Designing a minibinder against a Streptomyces hexapeptide repeat protein

The target is a transferase family hexapeptide repeat protein from Streptomyces: MISVCPVDHQGARRRIVRALGLPPHRYPAIVHRTAVIDPGCTVGHGTVLMPMVCVLPGVTIGDHVIVRPHTMMAADVVVRDYGTVAAQVFLGRRAVVEENAYVGAGAKVRGYASVGSGSVIGMGSPVLGHVPRGETWAGNPLRRLAPASRLTDRGPT

The starting minibinder: MQRYDFLEIQIGDQSYYIAYSKEEKSVYVFADDDEILFFSPEDFSDSELSKEIREALEKNNIKI

Predicted starting complex, target first:
């Protein structure tokens, strides 16, 4: 019996998709009718854009990304594969969310800031600079959390 | 690109979204907990989950 603990979800989507090995056409982009996508954007396969997401010009959204409702992405933002952007997030101009990163609901990411690969940003957090890969940061002002706490800050949205 | 309407359903303790497009006659399903389960049209008829999905679509007068 192979059993995966549900509370240990960071990176689970990437692992599952890679294990299934299905071709990309099995995963179209799923864009809600109310999402707004401006010119010059790309949206990869397997990505879900939920209701009222607003994507300004030149944004690149990779494969298997989830963007939850009411999130706004300013111009030239990059969200890489397997990123999760929860509800009511602001991503400032040219901000970068690296592969497999998690941006919690209500977070505000300053223009040009970055959220490193596999890192976690807690709910409502202001990101003013660069979060290193694999780290969990939360609070206002933003503070690094101990590694053991990184998996449970994803609230429902 | 294709646009979808979403219908939220509850099956047991788990919430799912049914993303559907009447124009493309397509249905995809994903869980509401950041895990994505996609069911392409090819897979829709064969899973234990597919009965719940069909009932939800029928109850809401959604023809795919």
């Amino acid at each position: 019996m192979i059993s995966v603990c549900p509370v240990d979800h960071q990176g689970a989507r990437r692992r599952i998709v890679r294990a299934l090995g299905l071709p990309p056409h099995r995963y179209p982009a799923i864009v809600h009718r109310t999402a707004v996508i401006d010119p010059g954007c790309t949206v990869g396969h397997g990505t879900v854009l939920m209701p009222m997401v607003c994507v300004l010009p030149g944004v690149t959204i990779g494969d298997h990304v989830i963007v939850r409702p009411h999130t706004m992405m300013a111009a030239d933002v990059v969200v890489r594969d397997y990123g999760t952007v929860a509800a009511q997030v602001f991503l400032g101009r040219r901000a970068v969310v690296e592969e497999n990163a998690y941006v919690g609901a209500g977070a505000k990411v300053r223009g040009y800031a970055s959220v490193g690969s596999g890192s976690v940003i807690g709910m409502g957090s202001p990101v003013l600079g660069h979060v290193p890969r694999g780290e969990t940061w939360a609070g206002n002002p933003l503070r690094r959390l101990a590694p053991a706490s990184r998996l449970t800050d994803r609230g429902p949205t | 690109m294709q646009r979808y309407d979403f219908l939220e359903i509850q099956i047991g303790d788990q919430s799912y979204y049914i993303a559907y497009s009447k124009e493309e006659k397509s249905v995809y399903v994903f869980a509401d907990d950041d895990e994505i389960l996609f069911f392409s049209p090819e897979d829709f008829s064969d899973s234990e989950l597919s009965k719940e999905i069909r009932e939800a679509l029928e109850k809401n007068n959604i023809k795919i």

All structures and effects on binding described here come from computation, not experiment.

Would tyrosine in place of the binder's Asp33 be a step backward?

Prediction: No, more like standing still. This loop residue only grazes target Arg68, and tyrosine adds just glancing contact with target Ser3 and Val4. Binder Asp34 loses its salt bridge to that arginine. The starting design remains the current lead.

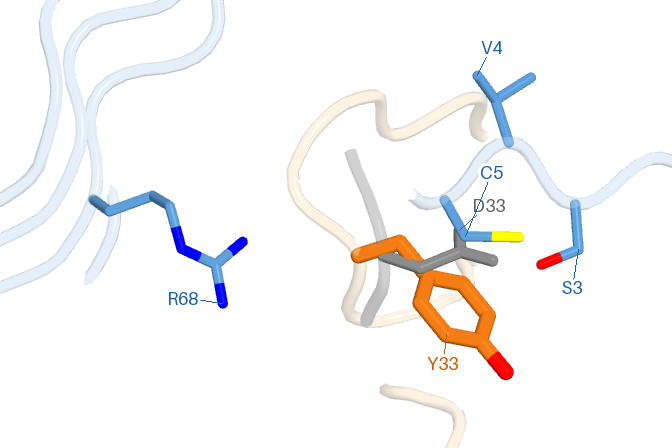
Tyrosine (orange) in place of Asp33 (gray), with target Ser3, Val4 and Arg68 in blue. Only one of the repeated predictions is pictured each time, with dashes for its possible hydrogen bonds; the text follows the consensus of the predictions, so the two can differ.

Is glutamate in place of the binder's Asp32 likely to strengthen binding?

Prediction: No, probably neutral. A salt bridge to target Arg68 gives way to a backbone hydrogen bond with it. The loop keeps its negative charge, which may be why the exchange costs little. Aspartate stays.

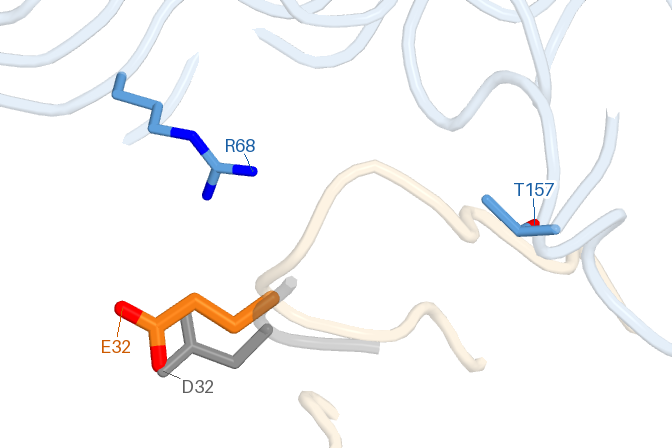
Glutamate in place of Asp32, with target Arg68 and Thr157.

What is your opinion: do prolines in place of the binder's Ile36 and Phe38, with valine in place of Phe44, push affinity up or down?

Prediction: Up. Pro36 keeps the contact with target Ile66, while Pro38 holds target Ile30 and Val48 but releases Tyr27 and Gly46. Position 44 has no lasting contact either way. Binder Glu35 gains a salt bridge to target Arg13, although binder Asp34 loses its own to Arg68. The prolines may stiffen the loop, but no replacement is tested alone. This candidate becomes the current lead.

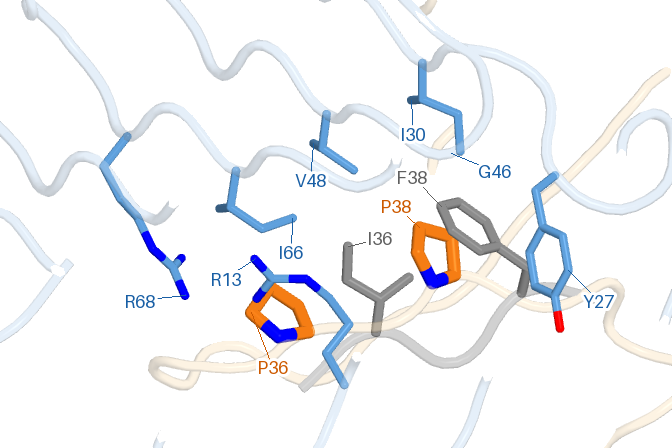
Prolines in place of Ile36 and Phe38, with target Ile30, Val48 and Ile66.

Which direction does binding move with tryptophan in place of the binder's Asp32, phenylalanine in place of Asp33 and methionine in place of Phe39?

Prediction: Sharply downward. Trp32 lies against target Met50, Arg68 and Pro69 but cannot form the salt bridge. Phe33 loses a backbone hydrogen bond to that arginine, and Met39 lets go of target Leu20. The new packing seems poor compensation for two acids removed beside a positive charge. None is kept.

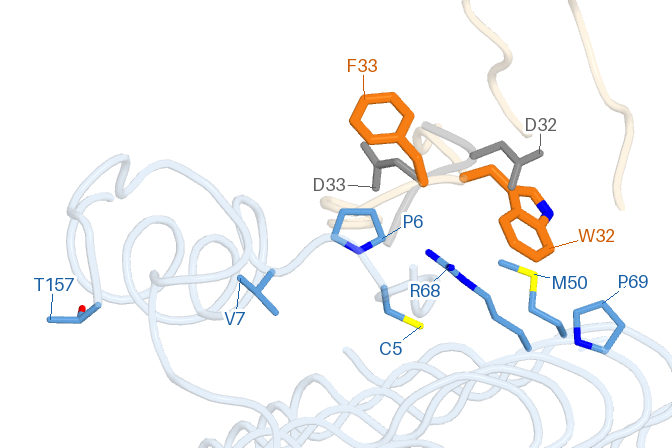
Tryptophan and phenylalanine in place of Asp32 and Asp33, with target Met50, Arg68 and Pro69.

In the computational model, does histidine in place of the binder's Asp32 tighten or loosen the complex?

Prediction: It loosens the complex. Histidine abandons target Arg68 and merely brushes target Pro156. Since glutamate also loses the salt bridge without harm, negative charge here may matter more than that particular bond. Aspartate stays.

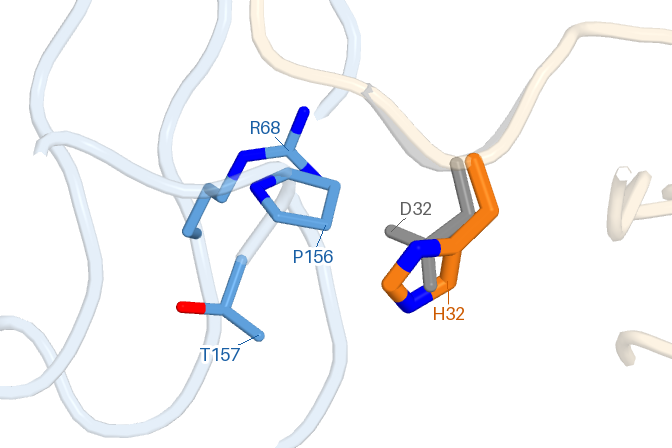
Histidine in place of Asp32, with target Arg68 and Pro156.

Would lysine in place of the binder's Arg3, glycine in place of Glu35 and glutamate in place of Leu37 be a step backward?

Prediction: Yes, binding worsens greatly. Lys3 keeps only the Ala35 bond of arginine's hydrogen bonds to the target backbone. Gly35 gives up the salt bridge to target Arg13, and Glu37, a charge where a hydrophobic side chain sat, loses target Ile16 and Val17. The binder also shifts position. Any of these could contribute, and the current lead stands.

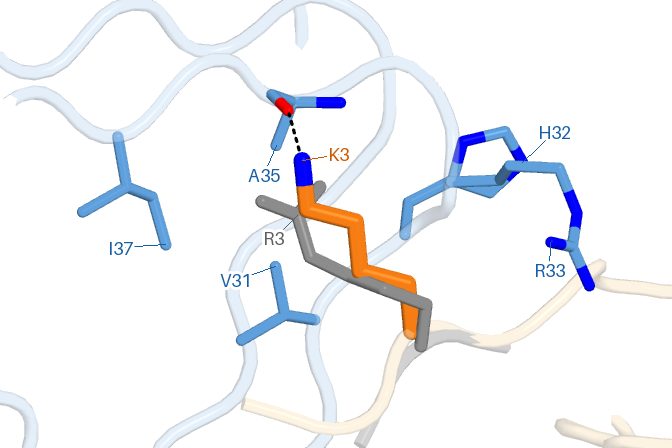
Lysine in place of Arg3, with target Val31, His32, Arg33 and Ala35.

Is valine in place of the binder's Leu37 likely to strengthen binding?

Prediction: Yes, likely. Valine keeps target Val17 and Tyr27 and trades Ile16 for Arg13. Binder Asp34 recovers its salt bridge to target Arg68 and reaches Thr84, so the shorter hydrophobic side chain may let the loop settle better. This is now the current lead.

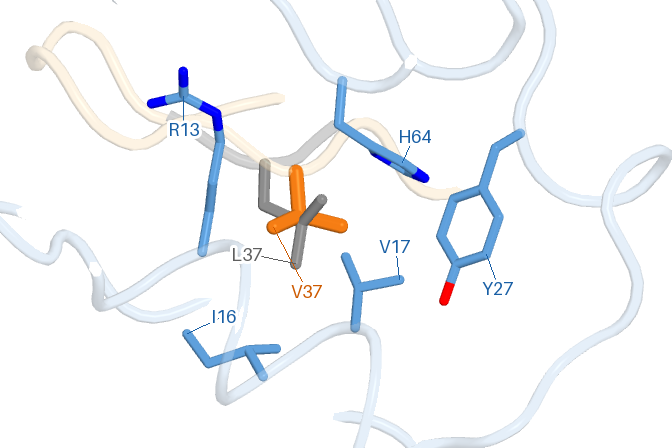
Valine in place of Leu37, with target Arg13, Ile16, Val17 and Tyr27.

Would you say glutamate in place of the binder's Arg3 pushes affinity up or down?

Prediction: Down. Arginine rests on target Val31 and Arg33 and hydrogen bonds to the backbone of target Arg33 and Ala35. Glutamate retains only the packing on Arg33, presumably because it cannot donate hydrogen bonds to backbone carbonyls. Arginine stays.

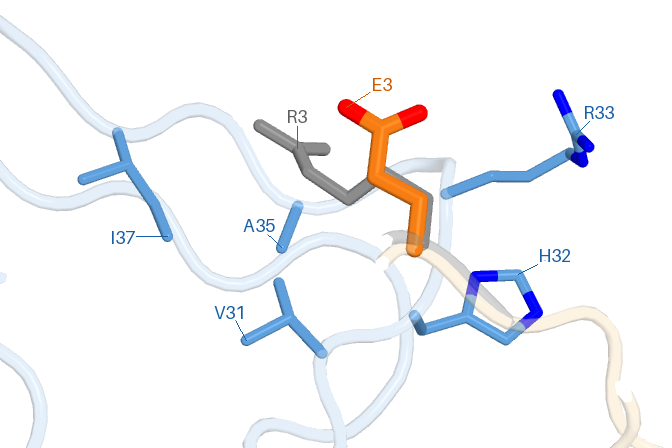
Glutamate in place of Arg3, with target Val31, Arg33 and Ala35.

Which direction does binding move with phenylalanine in place of the binder's Tyr28?

Prediction: Nowhere; it stays about flat. On the binder's third strand, either ring covers target Pro28 and Ile30, suggesting that the hydroxyl is dispensable. A few loop contacts elsewhere lapse at little apparent cost. The current lead keeps tyrosine.

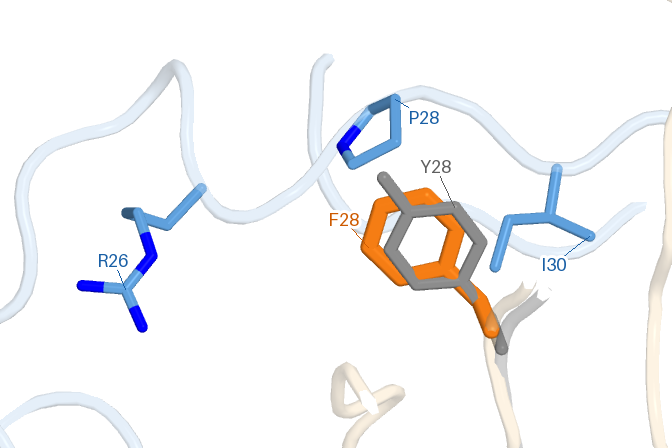
Phenylalanine in place of Tyr28, with target Pro28 and Ile30.

In the model, does isoleucine in place of the binder's Gln2 tighten or loosen the complex?

Prediction: Neither; the complex is essentially unchanged. Both residues only skim target Val31, so the extra hydrophobic surface probably has little to bury against. Glutamine stays.

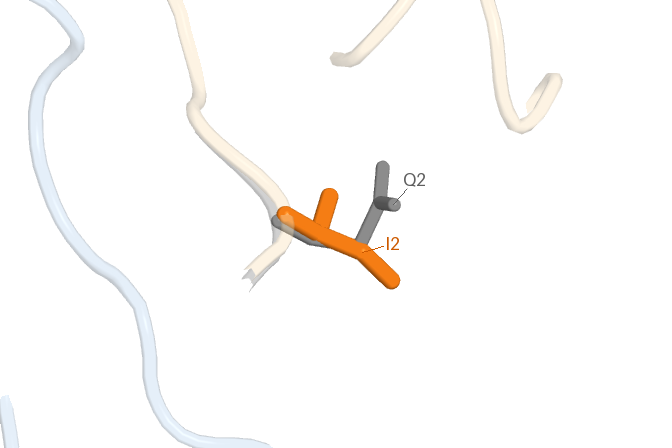
Isoleucine in place of Gln2, with no target residue near enough to draw.

Would tyrosine in place of the binder's Phe30 and tryptophan in place of Pro38 be a step backward?

Prediction: Yes, a long step. Tyr30, on the third strand, keeps target Met50 but loses Val48. Trp38 touches more than proline does, adding target Tyr27, Pro28 and Val48 and a hydrogen bond to the Gly46 backbone. Yet binder Asp34 loses its bonds to target Arg13, Arg68 and Thr84. Added bulk may displace the loop, though either replacement could be responsible. Both are dropped.

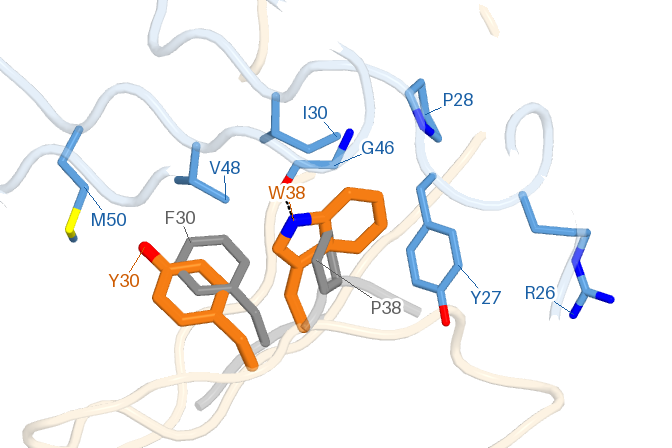
Tyrosine in place of Phe30 and tryptophan in place of Pro38, with target Tyr27, Gly46, Val48 and Met50.

Are phenylalanine in place of the binder's Asp32, asparagine in place of Asp33 and serine in place of Asp43 likely to strengthen binding?

Prediction: No, they probably weaken it severely. Phe32 finds target Met50 but forfeits the Arg68 salt bridge, as does neighboring binder Asp34. Asn33 loses hydrogen bonds to target Val7 and Arg68, and Ser43 loses the salt bridge to target Arg26. Removing acids that face arginines is a plausible shared cause. The current lead stands.

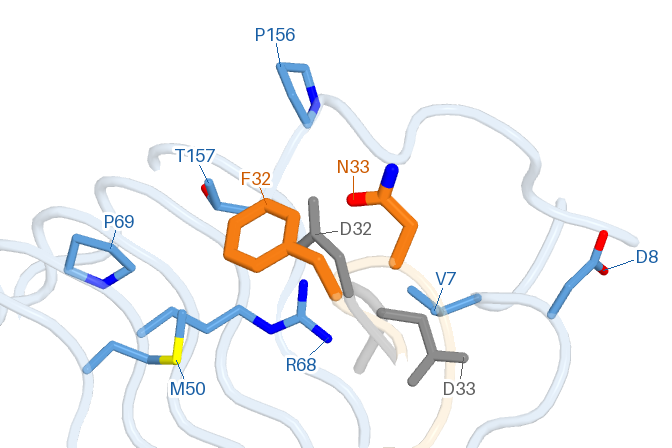
Phenylalanine and asparagine in place of Asp32 and Asp33, with target Val7, Met50 and Arg68.

In your view, do asparagine in place of the binder's Glu35 and isoleucine in place of Phe39 push affinity up or down?

Prediction: Up. Asn35 gives up the salt bridge to target Arg13 and several other contacts, but still bonds to that residue's backbone and packs against it and Ala12. Ile39 moves from target Ile2, Val4 and Leu20 to Tyr27. Binder Ala19, Pro36 and Pro38 gain target Ile30, Val48 and Pro28, respectively, while binder Asp34 leaves Arg68 and Thr84. Closer hydrophobic packing may outweigh the losses. The pair goes forward together in the current lead.

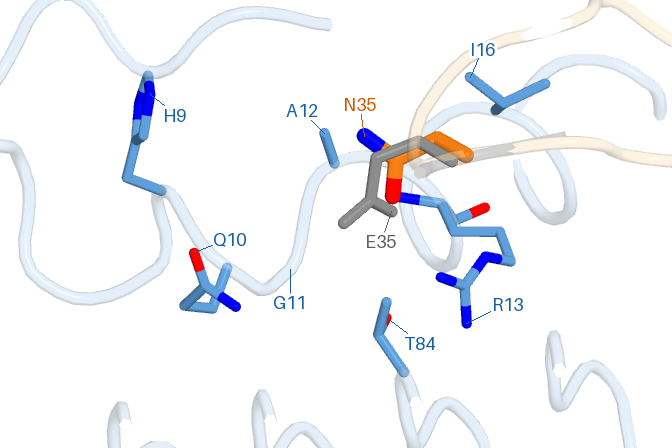
Asparagine in place of Glu35, with target His9, Ala12 and Arg13.

Which direction does binding move with serine in place of the binder's Asp5, tyrosine in place of Val37 and serine in place of Pro38?

Prediction: Steeply downward. On the first strand, Ser5 reduces a salt bridge with target Arg33 to a hydrogen bond. Tyr37 leaves target Val17 and Tyr27 for Ser3 and Leu20. Ser38 largely vacates the patch formed by target Pro28, Ile30, Gly46 and Val48, which probably suits a nonpolar residue better. The effects cannot be separated, and none is kept.

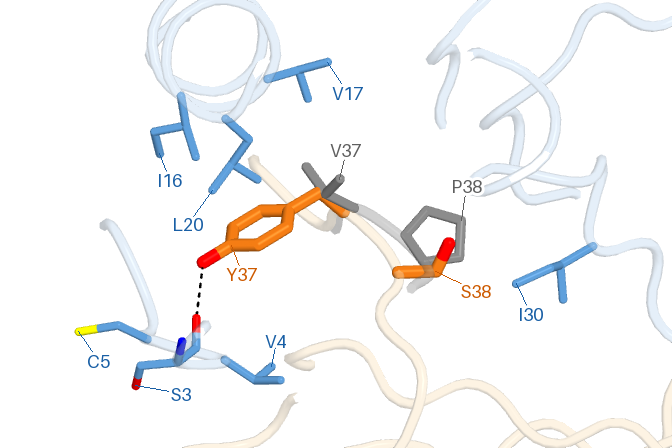
Tyrosine in place of Val37 and serine in place of Pro38, with target Ile16, Val17, Leu20 and Ile30.

In the model, do arginine in place of the binder's Tyr4 and histidine in place of Phe6 tighten or loosen the complex?

Prediction: They loosen it. Arg4 preserves the packing on target Ile30 and the backbone pairing with target Val31 and Arg33. The more polar His6, on the first strand, keeps target His32 and Met50 but loses Ile30 and Pro51. That makes it the likelier cause, though it is not tested alone. Both are dropped.

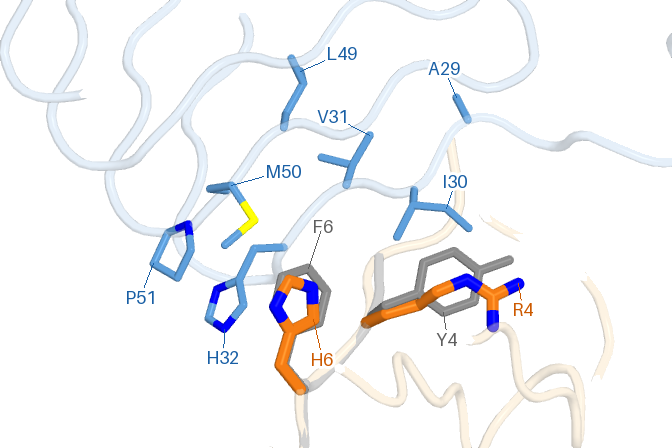
Arginine in place of Tyr4 and histidine in place of Phe6, with target Ile30, His32, Met50 and Pro51.

Would arginine in place of the binder's Tyr28 be a step backward?

Prediction: Yes, binding worsens. Arginine still meets target Pro28 and Ile30 and adds a hydrogen bond to the target Arg26 backbone, but binder Ala19, Pro36 and Pro38 lose their recently gained contacts. Given phenylalanine's neutral result, an aromatic ring seems to suit this spot better. Tyrosine stays.

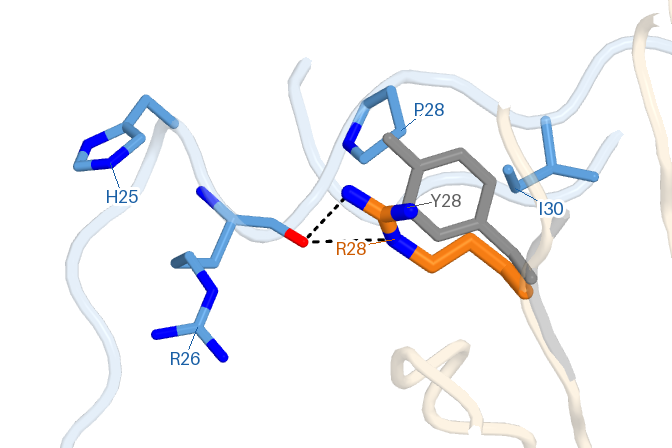
Arginine in place of Tyr28, with target Arg26, Pro28 and Ile30.

The best design overall, predicted to bind far better than the start, carries Asn35, Pro36, Val37, Pro38, Ile39 and Val44: MQRYDFLEIQIGDQSYYIAYSKEEKSVYVFADDDNPVPISPEDVSDSELSKEIREALEKNNIKI

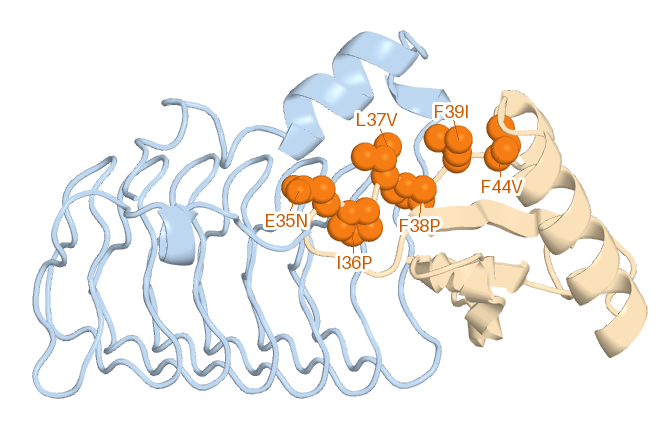
The final complex, with the target pale blue, the binder pale orange and the changed side chains as orange spheres.

What does this target want from a binder? The predictions favor a hydrophobic center, with aromatic rings at binder positions 6, 28 and 30 covering target Pro28, Ile30, Val48, Met50 and Pro51. Beside them, they favor a compact nonpolar stretch at binder positions 36 to 39, with valine at 37 supported on its own and the others only in combination.

Around that center, they favor arginine at binder position 3 to bond to the target backbone, backbone pairing at 4, and an acid at 32 facing target Arg68. With less direct support, they also favor acids at binder positions 5 and 43, facing target Arg33 and Arg26, and asparagine at 35 beside target Arg13.

They argue against trading those acids for rings or neutral residues, putting polar side chains on the hydrophobic center, and crowding positions 37 and 38, even when the larger residue makes new contacts.